The target is a metalloregulator ArsR/SmtB family transcription factor from Patescibacteria bacterium.

Target sequence: MNRGRILELQCKALGNAKRLNILIHLKDGSMESVSEIAQIISLRIKPTSKHLQKLEAAYLLERRKRGLHVYYHLPLKRPAVLKAVLKTLN

Starting antibody Fv, numbered sequentially along each chain: VH: QVQLVQSGAEVKKPGASVKVSCKASGYTLTSYWMHWVRQAPGQGLEWIGEFLASLGLINYNEKFKSKATMTVDTSTNTAYMELSSLRSEDTAVYYCASDEDTDDGSIIAYWGQGTLVTVSS VL: DIQMTQSPSSLSASVGDRVTITCSASSSVSSTYWYQQKPGKAPKLLIYDTSTLQSGVPSRFSGSGSGTDYTFTISSLQPEDIATYYCQQDSKDPVTFGQGTKVEIK

Co-folded model of the target and the binder:
């Protein structure tokens, strides 16, 4: 996948207030379950899971499986667009 | 072609249990959210719960948490719902329903034909 | 639980009439979904995300609204539209439906 296509996916994924809120909450290196993120953004688990999948497909989140539980965190190497967005949002 | 085929009608006495099946074809059910919804005769729709088997996510309506148990058999592509301690107010048509993906989420797009469970003394 | 209150509970209209059903949520929701159910059949999704028509749904059906107040409209009622219509929210647990609006031809 070329850099233009990746950036397009990232821009589309960033174009949602709930997804931006997820990223802000995770910026300090937190690793959170789907249920914990659902509480943070005040949504049900299903729509939360879909937001997380969209962010992951755009390389703006990573999942980690621990036993039966799935957790999400920001990438260790943060894409430039993600850094810019988080800096803009403080 | 996506299809959800449910088990046949059941007649039960109060206190019994029932297990309704929902066999999916045309897709792998573990990859999409599955829901159970009931409808008492002449009444509206009541959501029982949802699950996504691929991620081990399960979410019950609190009203049904001690009444209903949702499970899946991935080898047969079949979802199940067991209702325990049946009472006459549990008489209803029970539907399974499956999501389809959209650009920004997913929607309940496919429904089984319904399973009538009648609880009578 | 978010209560979804539909109005009216039933209505009778002539072919060609504009039919409007409202759905009021007891607290703010992100969007609504609208289902059609004919007797003895499973519900059928017509509208999702408040205003987006599901594939294969005629353009006479539409939806709008925000916050707590949502509207479903049939611009020109047809005989095959005789059904009960339900709104739904999935923003807060548990998922809830309106009580239904029965639409009949007079």
């Amino acid at each position: 996948m070329n850099r233009g296509r990746i950036l397009e996916l990232q821009c589309k994924a960033l174009g949602n207030a709930k997804r931006l809120n997820i990223l802000i909450h995770l910026k300090d290196g937190s690793m959170e379950s789907v249920s914990e993120i659902a509480q943070i953004i005040s949504l049900r688990i299903k729509p939360t899971s879909k937001h997380l999948q969209k962010l992951e497909a755009a390389y703006l989140l990573e999942r980690r499986k621990r036993g039966l539980h799935v957790y999400y965190h920001l990438p260790l190497k943060r894409p430039a667009v993600l850094k810019a967005v988080l800096k803009t949002l403080n | 072609q996506v299809q959800l085929v449910q088990s046949g009608a059941e007649v039960k006495k109060p206190g019994a249990s029932v297990k309704v099946s929902c066999k999916a074809s045309g897709y792998t059910l573990t990859s999409y959210w599955m829901h159970w919804v009931r409808q008492a005769p002449g009444q509206g729709l009541e959501w029982i719960g949802e699950f996504l088997a691929s991620l081990g996510l399960i979410n019950y309506n609190e009203k049904f948490k001690s009444k209903a148990t949702m499970t899946v058999d991935t080898s047969t592509n079949t979802a199940y719902m067991e209702l325990s301690s049946l009472r006459s107010e549990d008489t209803a048509v029970y539907y399974c329903a499956s999501d389809e993906d959209t650009d920004d989420g997913s929607i309940i797009a496919y429904w089984g034909q319904g399973t009538l469970v009648t609880v009578s003394s | 639980d978010i209560q979804m209150t539909q109005s009216p509970s039933s209505l009778s209209a002539s072919v060609g009439d504009r039919v409007t059903i409202t759905c009021s949520a007891s607290s703010s929701v992100s969007s609504t979904y609208w289902y059609q159910q004919k007797p003895g059949k499973a519900p059928k999704l017509l509208i999702y995300d408040t205003s987006t028509l599901q594939s294969g749904v005629p353009s006479r059906f539409s939806g709008s609204g925000s916050g707590t107040d949502y509207t479903f409209t049939i611009s020109s009622l047809q005989p095959e539209d005789i059904a009960t219509y339900y709104c739904q929210q999935d923003s807060k647990d548990p998922v809830t439906f309106g009580q239904g609006t029965k639409v009949e031809i007079k």

All structures and binding outcomes here are computed predictions, not laboratory measurements.

## Step 1

What do the replacements heavy D99Y and G105L do to affinity for the target?

Prediction: They lower it sharply. Heavy Asp99 starts in a salt bridge with target Lys46, while heavy Gly105 grazes target Lys50. The variant has no reliable pose. Lost charge or added bulk could be responsible, and the starting design remains the baseline.

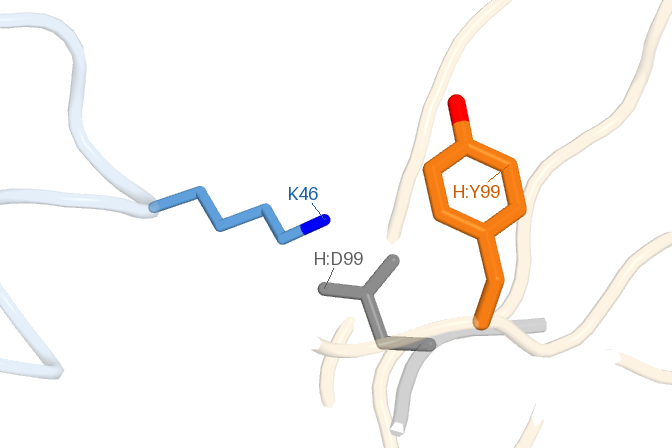
Heavy D99Y beside target Lys46, with the old side chain gray, the new one orange and target residues blue. Only one of the repeated predictions is pictured each time, with dashes for its possible hydrogen bonds; some don't hold up in repeat predictions, and the text doesn't count them.

## Step 2

True or false: with heavy I108V and light V95R, the antibody no longer binds as well as the baseline?

Prediction: True, it is expected to bind far less well. Heavy Ile108 and light Val95 originally skim target Lys46 and Arg44, respectively. The variant cannot be placed confidently, perhaps because the new arginine repels these positive residues. Neither replacement is kept.

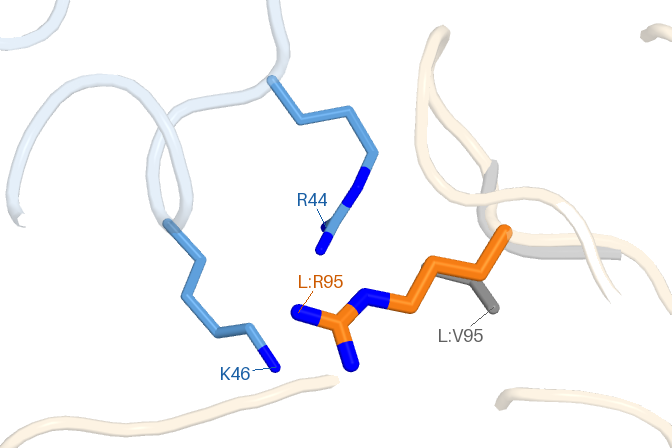
Light V95R laid onto the baseline pose, with target Arg44 and Lys46.

## Step 3

Should I prioritize heavy Y32H when choosing which binders to make?

Prediction: Yes, predicted binding rises, and this becomes the baseline. Neither tyrosine nor histidine at this CDR-H1 position touches the target consistently, so contacts do not explain the gain.

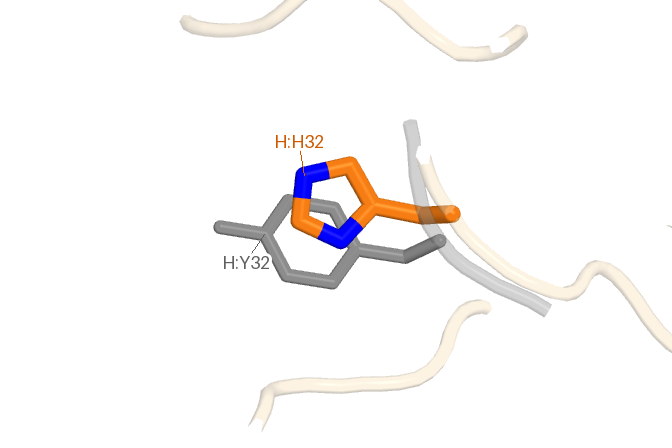
Heavy Y32H, with no target residue close enough to draw.

## Step 4

If you try heavy L52W, what outcome do you anticipate?

Prediction: A decline in modelled binding, so the baseline stands. In CDR-H2, heavy Leu52 only brushes target Ser49 and Gln53. The larger tryptophan rests against target Lys50 and Gln53, and heavy Trp33 gains a hydrogen bond to target Ser49. These added contacts leave the decline unexplained.

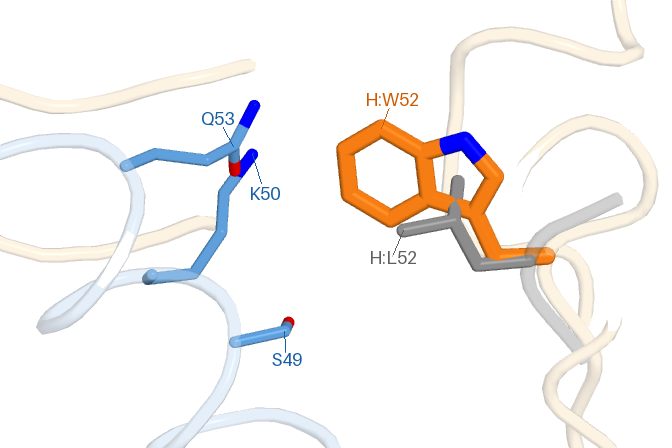
Heavy L52W with target Ser49, Lys50 and Gln53.

## Step 5

What does pairing heavy H35E with L52W do to affinity?

Prediction: It raises computed affinity, and both replacements are carried forward. In CDR-H1, heavy His35 lies against target Lys46, whereas Glu35 forms a salt bridge with it. Heavy Trp52 covers target Ser49, Lys50 and Gln53, and heavy Trp33 again bonds to target Ser49. Heavy Asp99 switches its salt bridge from target Lys46 to Lys50, while heavy Asp103 loses a hydrogen bond to target Lys54.

Since heavy L52W alone does worse, the glutamate makes the difference in this pairing, plausibly by giving target Lys46 its own acidic partner.

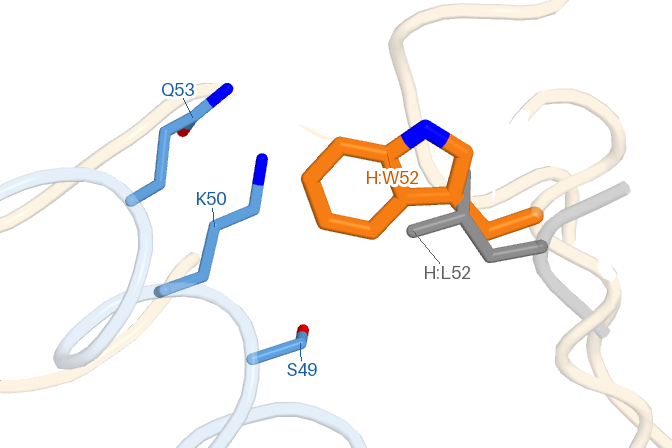
Heavy L52W in the double variant, with target Ser49, Lys50 and Gln53.

## Step 6

True or false: heavy D103Q leaves the antibody binding less well than the baseline?

Prediction: False, predicted binding is about the same, and the replacement is not adopted. In the baseline, heavy Asp103 in CDR-H3 makes a salt bridge and a backbone hydrogen bond with target Arg19. Glutamine merely grazes target Arg5. Heavy Trp52 loses some packing, but new hydrogen bonds from light Ser91 and Lys92 to the target backbone may compensate.

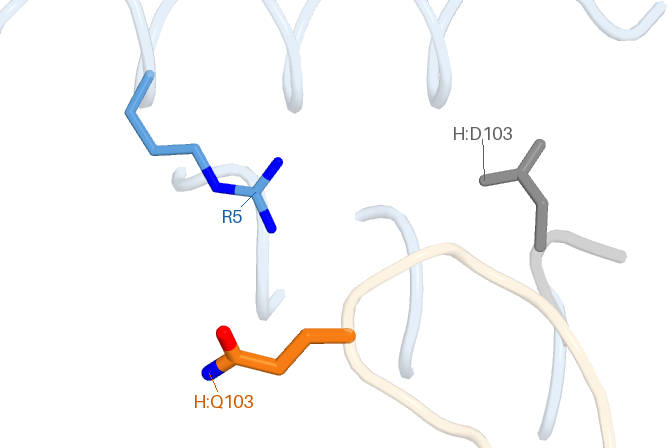
Heavy D103Q near target Arg5, with the old binder laid onto the new pose.

## Step 7

Should I put heavy E50K high on my list of designs?

Prediction: No, modelled binding falls steeply, so glutamate stays. Heavy Glu50 in CDR-H2 forms a salt bridge with target Arg44 and lies against target Lys46. With lysine, no dependable pose emerges. Reversing the charge probably turns attraction into repulsion.

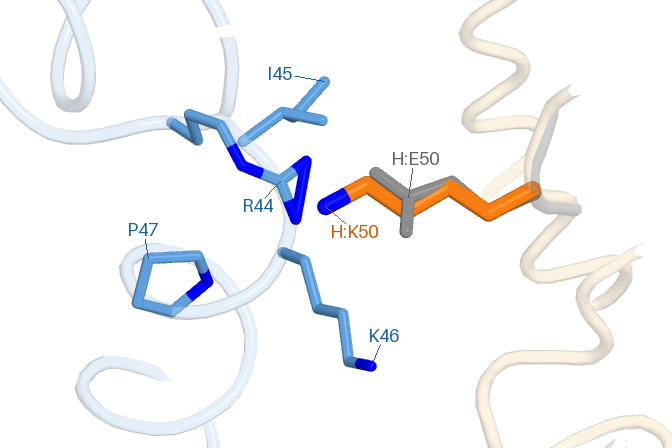
Heavy E50K laid onto the baseline pose, with target Arg44, Ile45, Lys46 and Pro47.

## Step 8

What would you anticipate from trying light D90L?

Prediction: A decline in expected binding, and the baseline holds. Light Asp90 in CDR-L3 makes a backbone hydrogen bond with target Arg44, which leucine hardly reaches. Losing that bond, along with a negative charge near the arginine, may account for the drop.

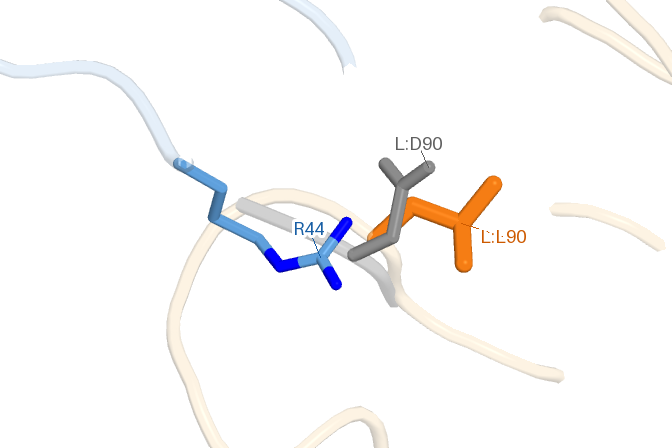
Light D90L beside target Arg44.

## Step 9

What do heavy E50T and L57F together do to affinity?

Prediction: They greatly lower computed affinity, and both are discarded. In the baseline, heavy Glu50 pairs with target Arg44, and heavy Leu57 sits against target Val34. The variant's placement is uncertain. Threonine cannot supply the salt bridge and phenylalanine may crowd the valine, but their effects cannot be separated.

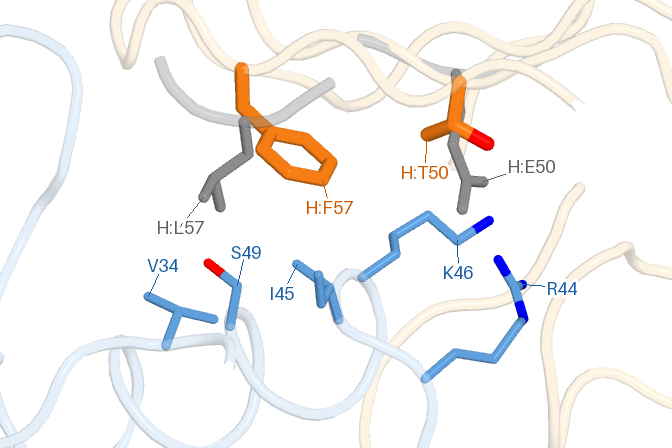
Heavy E50T and L57F with target Val34, Arg44, Ile45, Lys46 and Ser49.

## Step 10

True or false: with heavy L57I, binding falls short of the baseline?

Prediction: True, predicted binding is weaker, so leucine stays. Isoleucine keeps this CDR-H2 position against target Val34 and adds contact with target Ile45, but heavy Trp52 loses its packing against target Lys50. Branching closer to the backbone may shift how the loop fits.

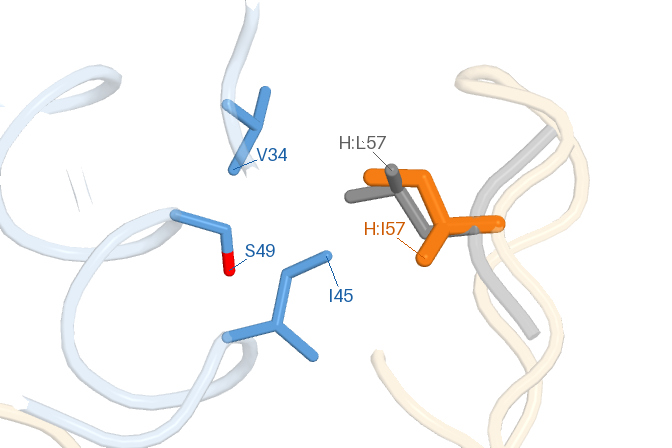
Heavy L57I with target Val34, Ile45 and Ser49.

## Step 11

Does heavy S31G deserve priority?

Prediction: Not particularly, since modelled binding is essentially unchanged, and the baseline stays. Heavy Ser31 in CDR-H1 only skims target Gln53, and glycine makes no lasting contact. The serine side chain appears to contribute little.

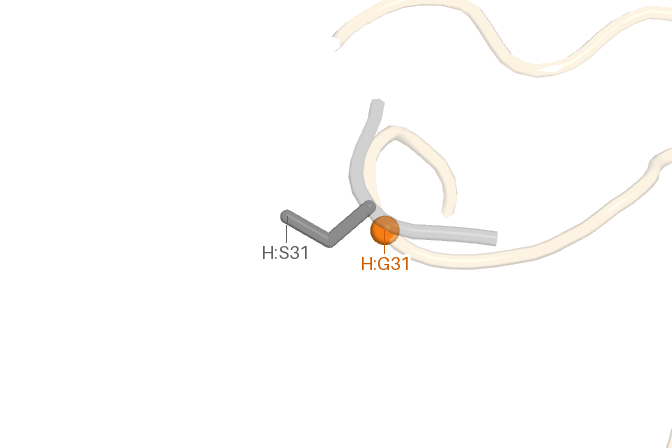
Heavy S31G, with no target residue near enough to show.

## Step 12

If you combine heavy D99I with light D93Q, what do you expect?

Prediction: A large decline in computed binding, so neither is kept. Heavy Asp99 and light Asp93 form salt bridges with target Lys50 and Arg44, respectively. With both made neutral, no trustworthy pose is found. The lost charge pairs are a likely cause, though each one's share is unknown.

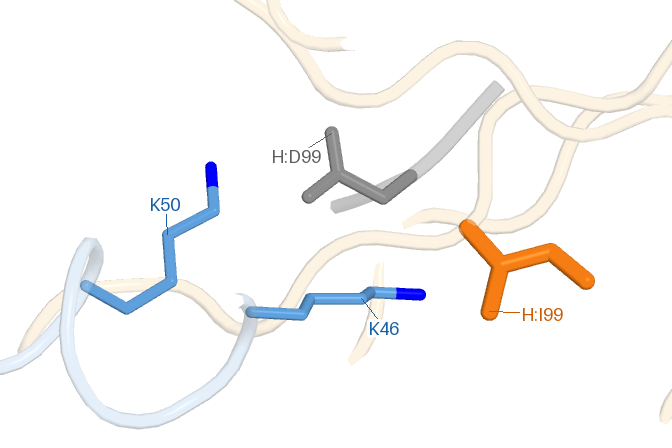
Heavy D99I laid onto the baseline pose, with target Lys46 and Lys50.

## Step 13

What happens to affinity with heavy W33Q and light D90Y?

Prediction: Modelled affinity drops sharply, and the baseline stands. Heavy Trp33 lies across target Ile45, Lys46 and Ser49 and hydrogen bonds to the serine, while light Asp90 bonds to target Arg44. The variant has no reliable placement. Glutamine probably cannot match the broad ring, but the bulky tyrosine may also interfere.

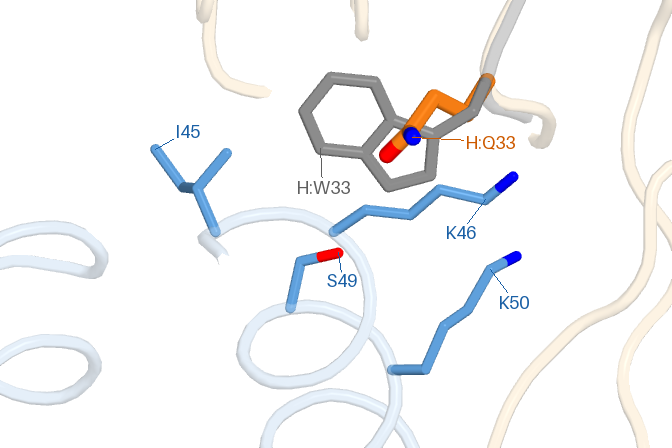
Heavy W33Q laid onto the baseline pose, with target Ile45, Lys46, Ser49 and Lys50.

## Step 14

True or false: with heavy S106W, the antibody no longer matches the baseline's binding?

Prediction: True, it is expected to bind less well, so serine remains. Heavy Ser106 in CDR-H3 rests against target Lys50. Tryptophan keeps that contact, reaches target Lys46 and hydrogen bonds to target Ser49. However, heavy Trp52 and Asp101 lose packing, suggesting that the new ring competes for the same surface.

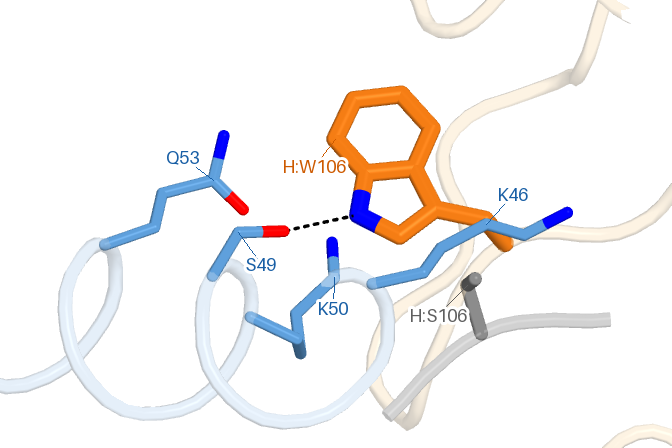
Heavy S106W with target Lys46, Ser49, Lys50 and Gln53.

## Step 15

Should I favor heavy S54K when picking designs?

Prediction: Yes, computed binding rises, and it joins the baseline. Heavy Ser54 in CDR-H2 has no persistent target contact, while lysine sits near target Arg63, a normally unfavorable meeting of like charges. Heavy Leu55 gains packing against that arginine, which may help, but heavy Trp52 and Thr102 each lose a contact. The contacts do not clearly explain the improvement.

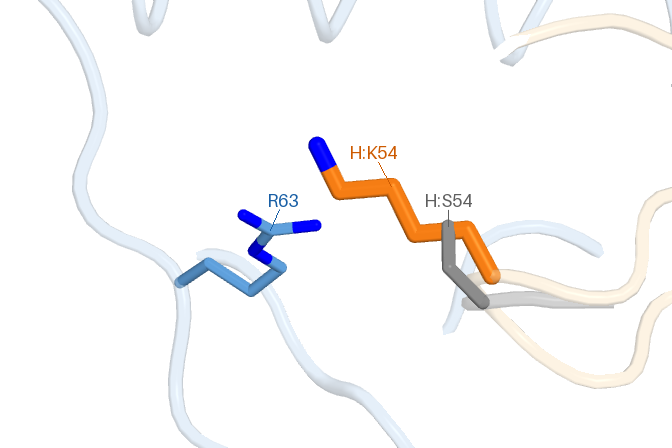
Heavy S54K beside target Arg63.

## Step 16

What outcome would you anticipate from light D90Y with D93H?

Prediction: A steep decline in expected binding, and neither is retained. Light Asp90 and Asp93 both engage target Arg44, through a backbone hydrogen bond and a salt bridge, respectively. The variant yields no convincing pose, plausibly because two bulky, largely neutral rings replace the arginine's acidic partners.

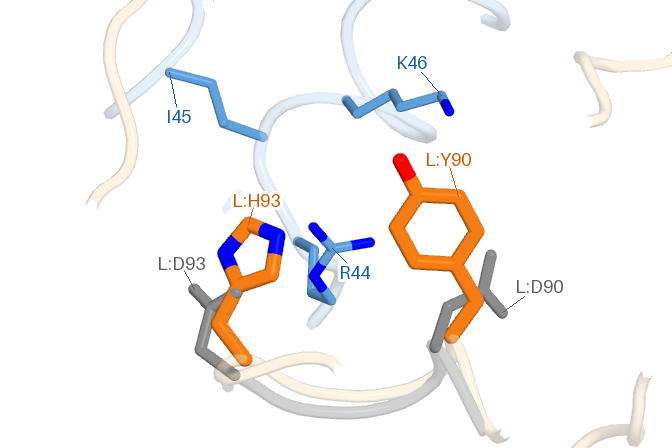
Light D90Y and D93H laid onto the baseline pose, with target Arg44, Ile45 and Lys46.

## What the predictions favor

The best design carries heavy Y32H, H35E, L52W and S54K. It is predicted to bind far better than the start, with moderate confidence in its interface.

Final sequence: VH: QVQLVQSGAEVKKPGASVKVSCKASGYTLTSHWMEWVRQAPGQGLEWIGEFWAKLGLINYNEKFKSKATMTVDTSTNTAYMELSSLRSEDTAVYYCASDEDTDDGSIIAYWGQGTLVTVSS VL: DIQMTQSPSSLSASVGDRVTITCSASSSVSSTYWYQQKPGKAPKLLIYDTSTLQSGVPSRFSGSGSGTDYTFTISSLQPEDIATYYCQQDSKDPVTFGQGTKVEIK

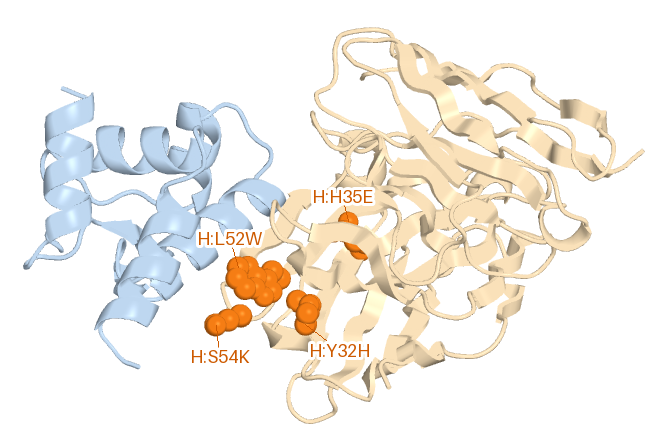
The final complex, with the target pale blue, the binder pale orange and side chains that differ from the start as orange spheres.

The predictions favor acidic side chains facing the target's basic patch. Heavy Glu50 and light Asp90 and Asp93 meet target Arg44 in a loop. Along the adjoining helix, heavy Glu35 pairs with target Lys46, and heavy Asp99 and Asp101 with target Lys50.

Around these charges, the models favor the broad ring of heavy Trp33 against the helix, leucine over isoleucine at heavy position 57, and small serine over tryptophan at heavy position 106. Heavy Trp52 is favored only alongside heavy Glu35. Heavy His32 and Lys54 help for unclear reasons, while heavy positions 31 and 103 tolerate the replacements tried.

The predictions argue against removing the acids around target Arg44, Lys46 and Lys50, placing positive charge opposite that patch, or adding bulk simply to gain contacts.